Interviewer: The target is a PAS and helix-turn-helix domain-containing protein from Burkholderiales: MCISVDRVIQCANEALASMFGYACPALDGQSFQVLYPTVAEFLRTGERIVPIMSAKGRYSDERIMRRANGELFWCHVSGRALDPQQALGAGVWTFEDVSEKRPVTAELTPREREIAALLVEGKTSKMIARETDLSPRTVEMYRAKLMRKFSASTSTELVHKLMGVTR

The starting nanobody, numbered sequentially along the chain, is: EVQLVESGGGLVQPGGSLRLSCTTSTSLRLASRAGWYRQAPGKQRELVASINWAGSTNYADSMKGRFTISRDNARNTVFLEMNNLTTEDTAVYYCNALIAPNFERVQDYWGQGTQVTVSS

A model of the two together, with the target as the first chain:
């Protein structure tokens, strides 16, 4: 786990550093940006976090993240505001490596990774479109691309494959 | 290299208003935090206002209600609206941003400063 201010890691424990392939204390003073596959994903994920953290003081999802060596992996991420009056300032973040249950088996683009993560959360194409600022038609295009990449005939089958149930 | 360029300073009468602008050479969306500091002659540099990546603002107590910080990510610009200025507001105003460009280490960047002079 780590403590952050303004998306900058203030102090990370050895478990977090080791999970992402960093020597402790190498993550201290680093932006959360270094844990994401791309800068665009880092920025867009932040935009999705803001309204939820503002409303509830906590946030949780699963997404594809990046280790120091460039390896991509599924990670469960949870965050809580340290000050309920300043929900978007300082936070505590925990990370769980779920790669053994859910390996990254296909090469996905940045948008495909984001759509895949939202599908795993059980969101509809309409909800995904709103959260990503994409048209519903564009979301359906990415869904179709994912179905092809995972050899899935239905949306239900796609979600099962994304979650690692059928490999 | 990240560069910050301030503008909007100048001479103003007490009770007057100014708007300071700070334009960044890189995407402002990459800034964890941006803000304004000031330094009057013979004094230490002090925080005026800051705004973080999510839009949350922080003001020094003496600036509350008189100054407003904002950011425009599309224009890569941070603004400071200064109202009801007094001679005590006379200082050089510096833009600051905490940025990690292109997966590089987070650093504070500073502008060269813009002079604000409040006199009757």
């Amino acid at each position: 786990m780590c403590i952050s201010v303004d998306r900058v890691i203030q102090c990370a424990n050895e478990a977090l550093a080791s999970m992402f392939g960093y020597a402790c204390p190498a993550l201290d003073g680093q932006s959360f940006q270094v844990l994401y596959p791309t800068v665009a994903e880092f920025l867009r994920t932040g935009e999705r976090i803001v309204p939820i953290m503002s409303a509830k003081g906590r946030y949780s999802d699963e997404r594809i993240m990046r280790r120091a060596n460039g390896e991509l992996f599924w990670c469960h991420v949870s965050g809580r505001a340290l000050d309920p009056q300043q929900a978007l300032g300082a936070g505590v973040w925990t990370f769980e490596d779920v790669s053994e249950k859910r390996p990254v088996t296909a090469e996905l683009t940045p948008r495909e990774r984001e759509i895949a993560a939202l599908l795993v959360e059980g969101k509809t194409s309409k909800m995904i479109a709103r959260e990503t600022d994409l048209s519903p038609r564009t979301v359906e295009m990415y869904r179709a691309k994912l179905m092809r990449k995972f050899s899935a005939s239905t949306s239900t089958e796609l979600v099962h494959k994304l979650m690692g149930v059928t490999r | 290299e990240v560069q910050l360029v301030e503008s909007g300073g100048g001479l103003v009468q007490p009770g007057g208003s100014l708007r300071l602008s700070c334009t960044t050479s890189t995407s402002l969306r990459l800034a964890s935090r941006a803000g304004w500091y000031r330094q009057a002659p013979g004094k230490q540099r002090e925080l005026v206002a800051s705004i973080n990546w999510a839009g949350s603002t922080n003001y020094a107590d003496s600036m509350k209600g008189r100054f407003t910080i904002s950011r425009d990510n599309a224009r890569n610009t941070v603004f400071l609206e200064m109202n009801n200025l007094t001679t005590e507001d006379t200082a050089v105003y510096y833009c600051n941003a905490l940025i990690a460009p292109n997966f590089e280490r987070v650093q504070d960047y500073w502008g060269q400063g813009t002079q604000v002079t409040v006199s009757s």

Designer: Every structure and every effect on binding here is a computational prediction, not a measurement.

Interviewer: Estimate whether R33K improves, impairs or maintains binding.

Designer: It likely impairs it severely. Arg33 in CDR1 forms a salt bridge with the target's Asp6, and with lysine the nanobody has no reliable pose. The charge is unchanged, so arginine's reach and forked tip probably matter. The starting design remains the current lead.

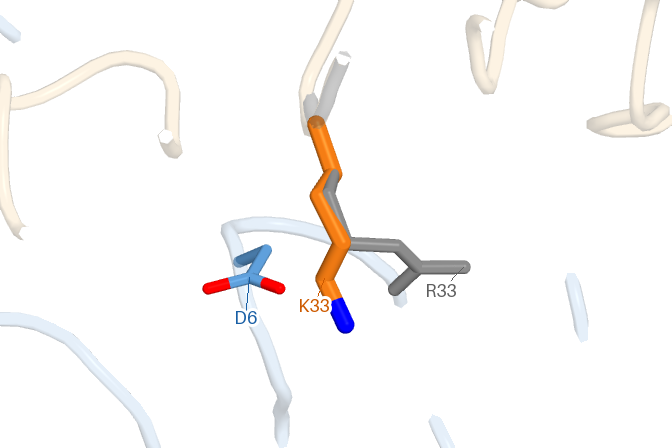
R33K beside the target's Asp6, laid onto the earlier pose, with the old side chain gray, the new one orange and target residues blue. These views use one predicted model apiece and draw its polar contacts as dashes; only those that persist from model to model count as bonds in the text.

Interviewer: Should R29Y be avoided?

Designer: Yes, predicted binding drops sharply. Arg29 in CDR1 lies against the target's Leu43 and forms a salt bridge with Glu47 on the same helix. The mutant cannot be placed with confidence, perhaps because tyrosine offers neither the charge nor the flexibility.

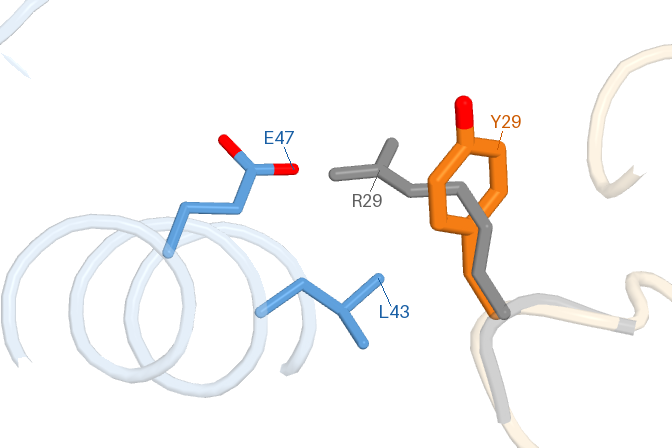
R29Y laid onto the earlier pose, with the target's Leu43 and Glu47.

Interviewer: Would N52W help or hurt the interaction?

Designer: It is expected to hurt badly. Asn52 in CDR2 hydrogen-bonds to the target's Asp6 and the backbone of Leu88. No dependable pose emerges with tryptophan, which presumably cannot reproduce that compact polar link.

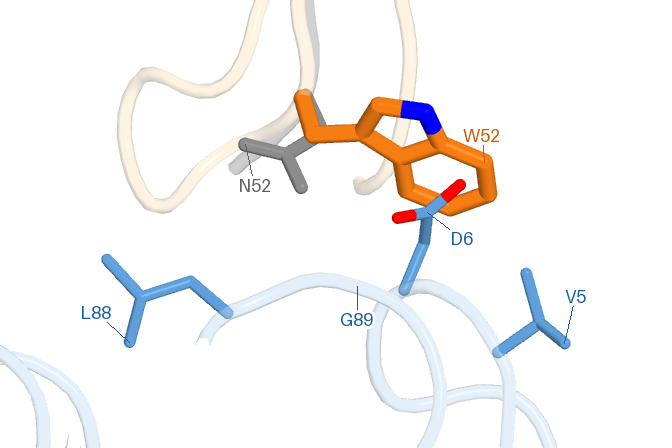
N52W laid onto the earlier pose, with the target's Val5, Asp6, Leu88 and Gly89.

Interviewer: Assess whether N52V+F103D is likely to gain or lose affinity.

Designer: It is likely to lose a great deal, and its placement is uncertain. Valine cannot make Asn52's side-chain hydrogen bonds. In CDR3, aspartate puts a charge where Phe103 rests on the target's Gln33, Val34, Thr38, Val39 and Arg66. Either substitution could be responsible.

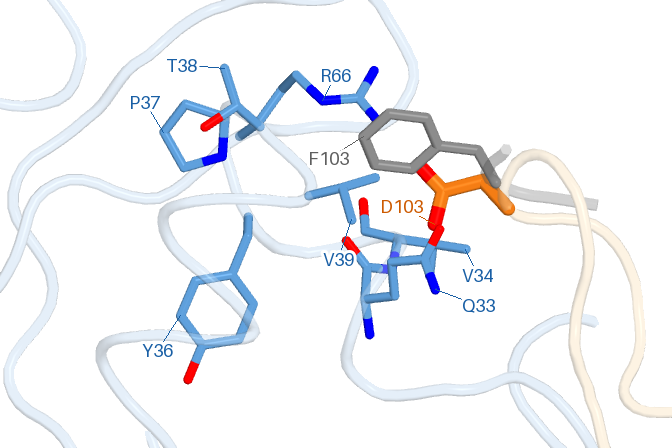
F103D laid onto the earlier pose, with target residues including Gln33, Val34, Val39 and Arg66.

Interviewer: Can you tell me how binding shifts, if at all, with F103G+E104R?

Designer: It shifts upward in the prediction, and this mutant becomes the current lead. The contacts don't explain the gain. Gly103 only grazes the target's Gln33 and Val34, and the backbone hydrogen bonds from the binder's positions 100 and 103 to Gln33 disappear. Arg104 just brushes the target's Gln30, as glutamate does. The phenylalanine is evidently dispensable here, but neither substitution can be credited alone.

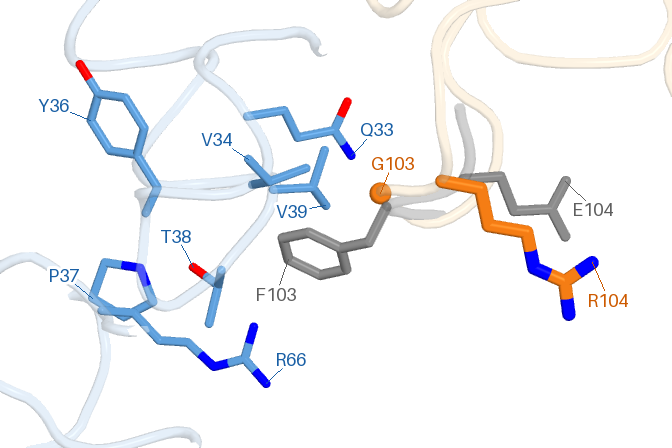
F103G+E104R, with target residues including Gln33, Val34, Val39 and Arg66.

Interviewer: What is your estimate for G103H+V106H: improved, impaired or maintained binding?

Designer: Likely much impaired. His103 reaches the target's Val39, while His106 keeps Val106's contacts with the target's Val8 and Ser31 but loses Gln30. Elsewhere, the binder's Leu30 leaves Leu43, its Trp53 moves from Asp6 toward Leu43 and Glu47, and its Asn52 swaps backbone partners from Leu88 to Ala87. The larger CDR3 side chains may be nudging the whole nanobody out of position.

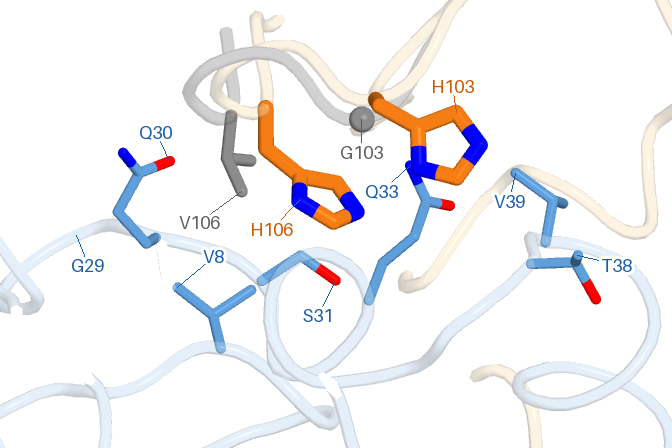
G103H+V106H, with target residues including Val8, Gln30, Ser31 and Val39.

Interviewer: Is S32V one to avoid?

Designer: Yes, modelled binding falls steeply. Ser32 in CDR1 hydrogen-bonds to the backbone of the target's Asp6. Valine touches Asp6 and Val8 but has no hydroxyl for that bond, and the binder's Val106 loses contact with Gln30 and Ser31. The site seems to need something small and polar.

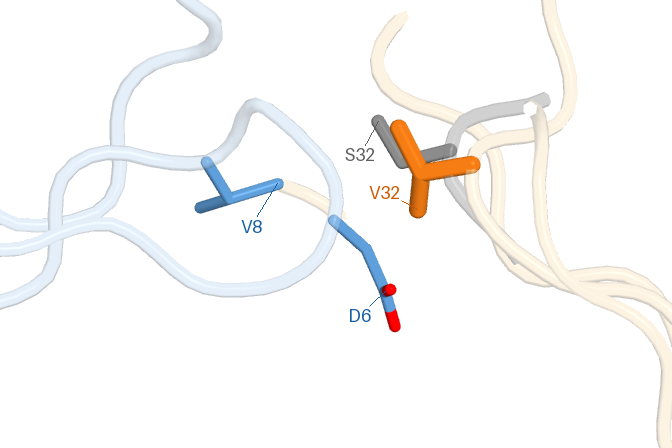
S32V, with the target's Asp6 and Val8.

Interviewer: Would G55S+R104Q help or hurt?

Designer: Neither, really, by the prediction, so the current lead stays. Position 55 in CDR2 makes no lasting target contact as glycine or serine, and position 104 only skims the target's Gln30 either way. A positive charge at 104 therefore looks unnecessary.

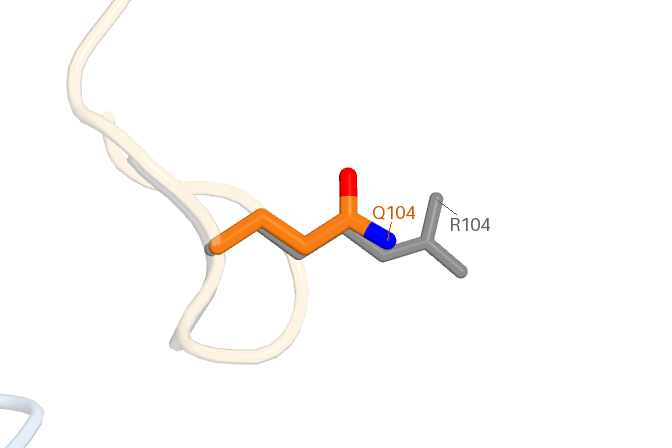
R104Q, with no target residue close enough to be drawn.

Interviewer: Is L98P+R105K likely to gain or lose affinity?

Designer: Likely to lose it. In CDR3, proline gives up Leu98's faint contact with the target's Val8, while Lys105 brushes Gln30 as arginine does. The binder's Arg33 settles against Asp6, but its Ser32 loses the hydrogen bond there and its Val106 leaves Gln30. Proline may distort the base of the loop, though the pair doesn't isolate that effect.

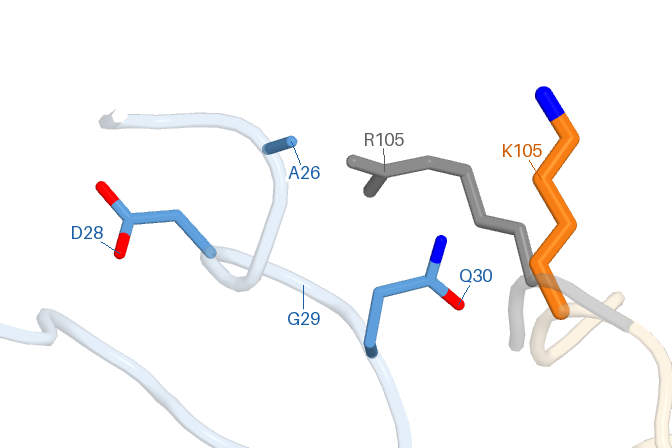
R105K, with the target's Ala26, Asp28, Gly29 and Gln30.

Interviewer: How does binding shift, if at all, with L30G+S56E?

Designer: Predicted binding hardly shifts, so neither substitution is kept from this mutant. In CDR2, Ser56 barely reaches the target's Leu88, whereas Glu56 lies against Gln86 and Leu88 and hydrogen-bonds to the backbone of Ala87, Leu88 and Gly89. The binder's Trp53 also engages Leu88, and its Arg105 bonds to the backbone of Ala26. In CDR1, however, glycine gives up most of Leu30's hydrophobic contact with the target's Leu43. A gain and a loss may be cancelling.

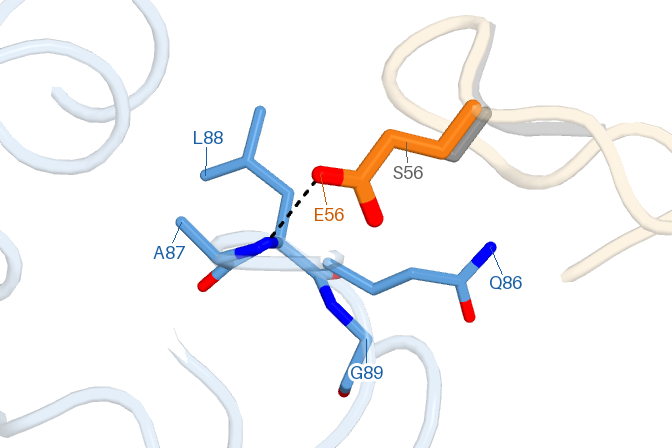
S56E, with the target's Gln86, Ala87, Leu88 and Gly89.

Interviewer: Estimate whether R29Y+A54S improves, impairs or maintains binding.

Designer: It likely impairs it greatly, leaving no trustworthy pose. In the current lead, Arg29 rests on the target's Leu43, and Ala54 in CDR2 on its Leu88. R29Y alone has a similar effect on the starting design, so it may suffice here, and serine's effect stays unknown.

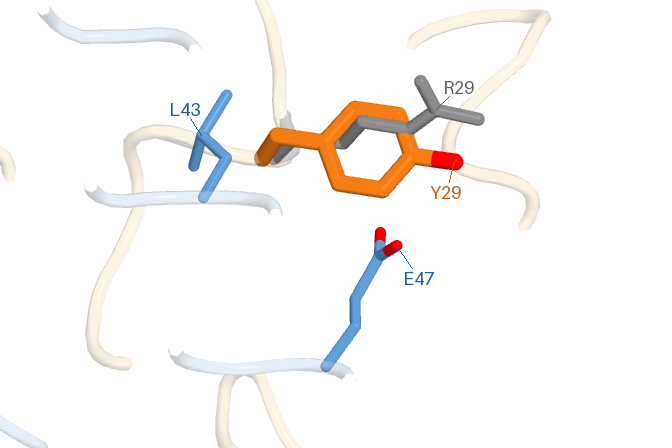
R29Y, with the target's Leu43 and Glu47.

Interviewer: Should N52I be avoided?

Designer: Yes, computed binding drops a long way. Isoleucine still touches the target's Asp6 but loses Asn52's hydrogen bonds to Asp6 and Leu88, and the binder's Val106 slips off Gln30. Together with the tryptophan and valine mutants, this suggests that filling the space cannot replace the amide.

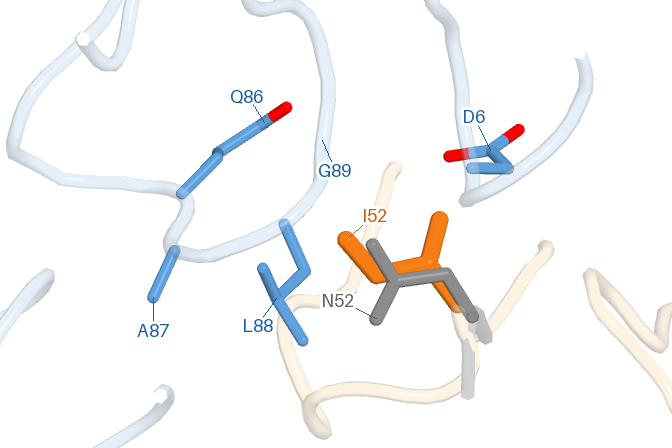
N52I, with the target's Asp6 and Gln86 through Gly89.

Interviewer: Would S56E alone help or hurt?

Designer: It is predicted to help, and it joins F103G+E104R in the current lead. Where serine scarcely touches Leu88, glutamate again contacts the target's Gln86 and Leu88 and bonds to the backbone from Ala87 to Gly89. Its length and carboxylate probably suit the loop's exposed backbone NH groups. The binder's Trp53 gains packing and a hydrogen bond with Leu88, and its Thr57 a backbone bond to Gln86, although Asn52 releases Leu88. The result also implies that L30G offsets this gain in the earlier pair.

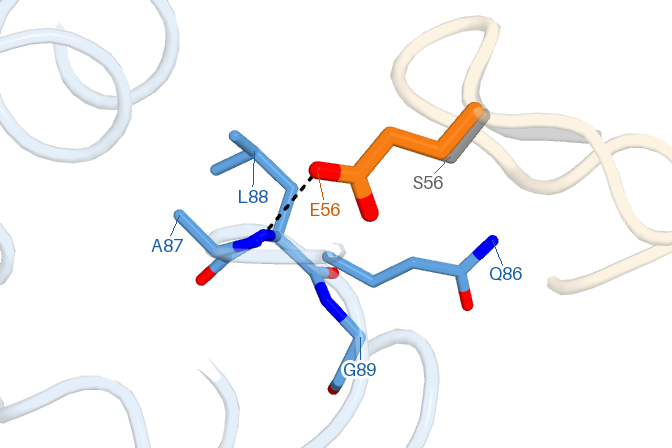
S56E, with the target's loop from Gln86 to Gly89.

Interviewer: Assess whether W53I+G103N is likely to gain or lose affinity.

Designer: It is likely to lose heavily. Trp53 in CDR2 spans the target's Asp6, Arg7, Gly46, Val50 and Leu88, while isoleucine keeps only Arg7. The binder's Glu56 gains contact with Ala87 but loses its packing on Leu88 and its bond to Gly89. Asn103 adds a hydrogen bond to the target's Gln33, yet the missing ring probably matters more.

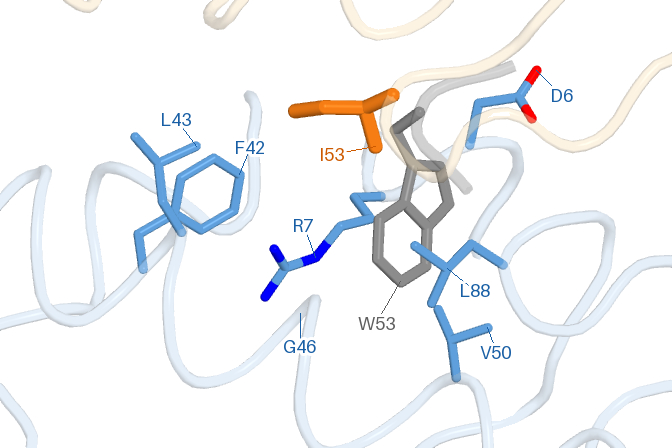
W53I, with target residues including Asp6, Arg7, Gly46, Val50 and Leu88.

Interviewer: Which way, if any, does binding shift with G55S+E56S?

Designer: Downward, in the model. Ser55 makes no steady contact, and Ser56 gives up glutamate's hold on the target's Gln86 to Gly89 loop. The binder's Asn52 regains its bond to Leu88, but Trp53 stops packing there, Thr57 loses Gln86 and Val106 loses Gln30. Since G55S is part of an earlier neutral pair, losing the glutamate is the likelier cause.

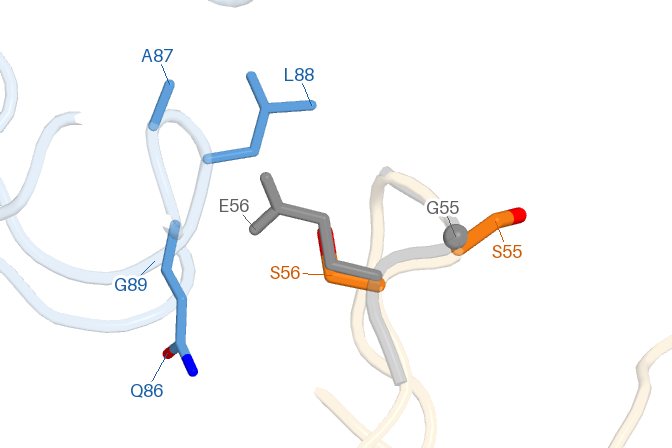
G55S+E56S, with the target's Gln86, Ala87, Leu88 and Gly89.

Interviewer: Does S32F+E56R improve, impair or maintain binding?

Designer: It likely impairs it drastically, and no convincing pose remains. Phenylalanine replaces Ser32's hydroxyl with a bulky ring beside the target's Asp6. Arginine cannot accept hydrogen bonds from the target's Ala87 to Gly89 backbone as Glu56 can. Either change could be enough.

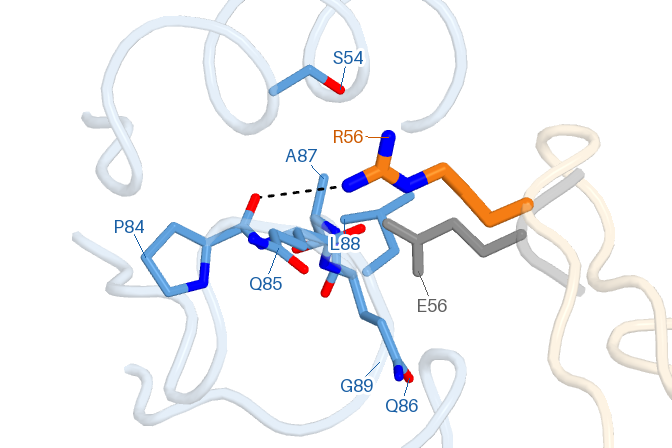
E56R, with target residues including Gln86, Ala87, Leu88 and Gly89.

Interviewer: Should W53L+R105L be avoided?

Designer: Yes, expected binding is far weaker. Leu53 only grazes the target's Arg7 and Leu88, and Leu105 trades arginine's hydrogen bond to the backbone of Asp28 for contact with Gly29. The binder's Ala54 reaches Val50 and its Glu56 reaches Ala87, but Glu56's hold on Leu88 and Gly89 loosens and Thr57 loses Gln86. The echo of the isoleucine mutant points to the lost tryptophan, though neither mutant changes it alone.

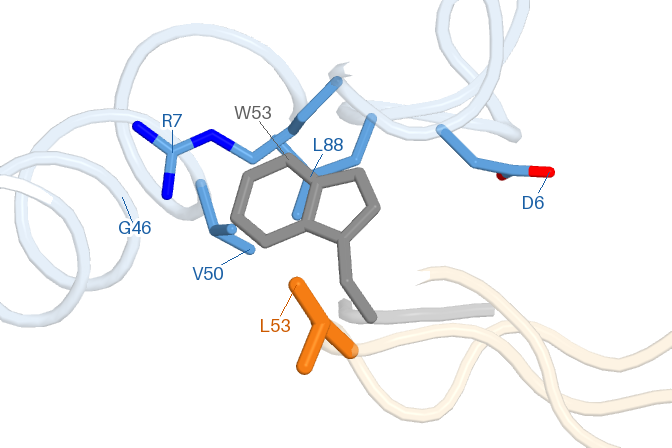
W53L, with the target's Asp6, Arg7, Gly46, Val50 and Leu88.

Interviewer: Which design comes out best overall?

Designer: The one carrying S56E+F103G+E104R, predicted to bind far better than the start, with a confidently modelled interface: EVQLVESGGGLVQPGGSLRLSCTTSTSLRLASRAGWYRQAPGKQRELVASINWAGETNYADSMKGRFTISRDNARNTVFLEMNNLTTEDTAVYYCNALIAPNGRRVQDYWGQGTQVTVSS

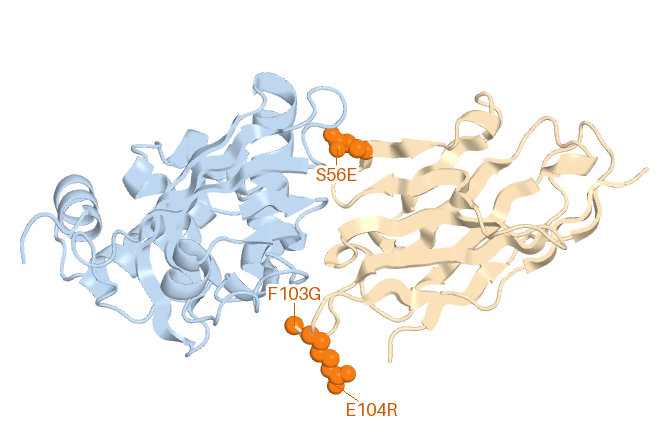
The final complex, with the target pale blue, the binder pale orange and the side chains that differ from the start as orange spheres.

Interviewer: What does this target want from a binder?

Designer: The predictions favor precise polar partners around the target's Asp6: a small hydroxyl at binder position 32, arginine at 33 and asparagine at 52. They favor tryptophan's broad ring at 53, spanning the target's Arg7, Val50 and Leu88, and glutamate at 56 for the backbone of Ala87 to Gly89. The binder's Arg29 and Leu30 cover the helix bearing Leu43 and Glu47, while its Val106 rests on Val8, Gln30 and Ser31. Positions 55 and 104 look tolerant, and glycine suffices at 103.

They disfavor hydrophobic replacements at 32 and 52, lysine at 33 and tyrosine at 29. On the weaker evidence of paired substitutions, they also discourage aliphatic side chains at 53, glycine at 30, arginine at 56, proline at 98 and histidines at 103 and 106.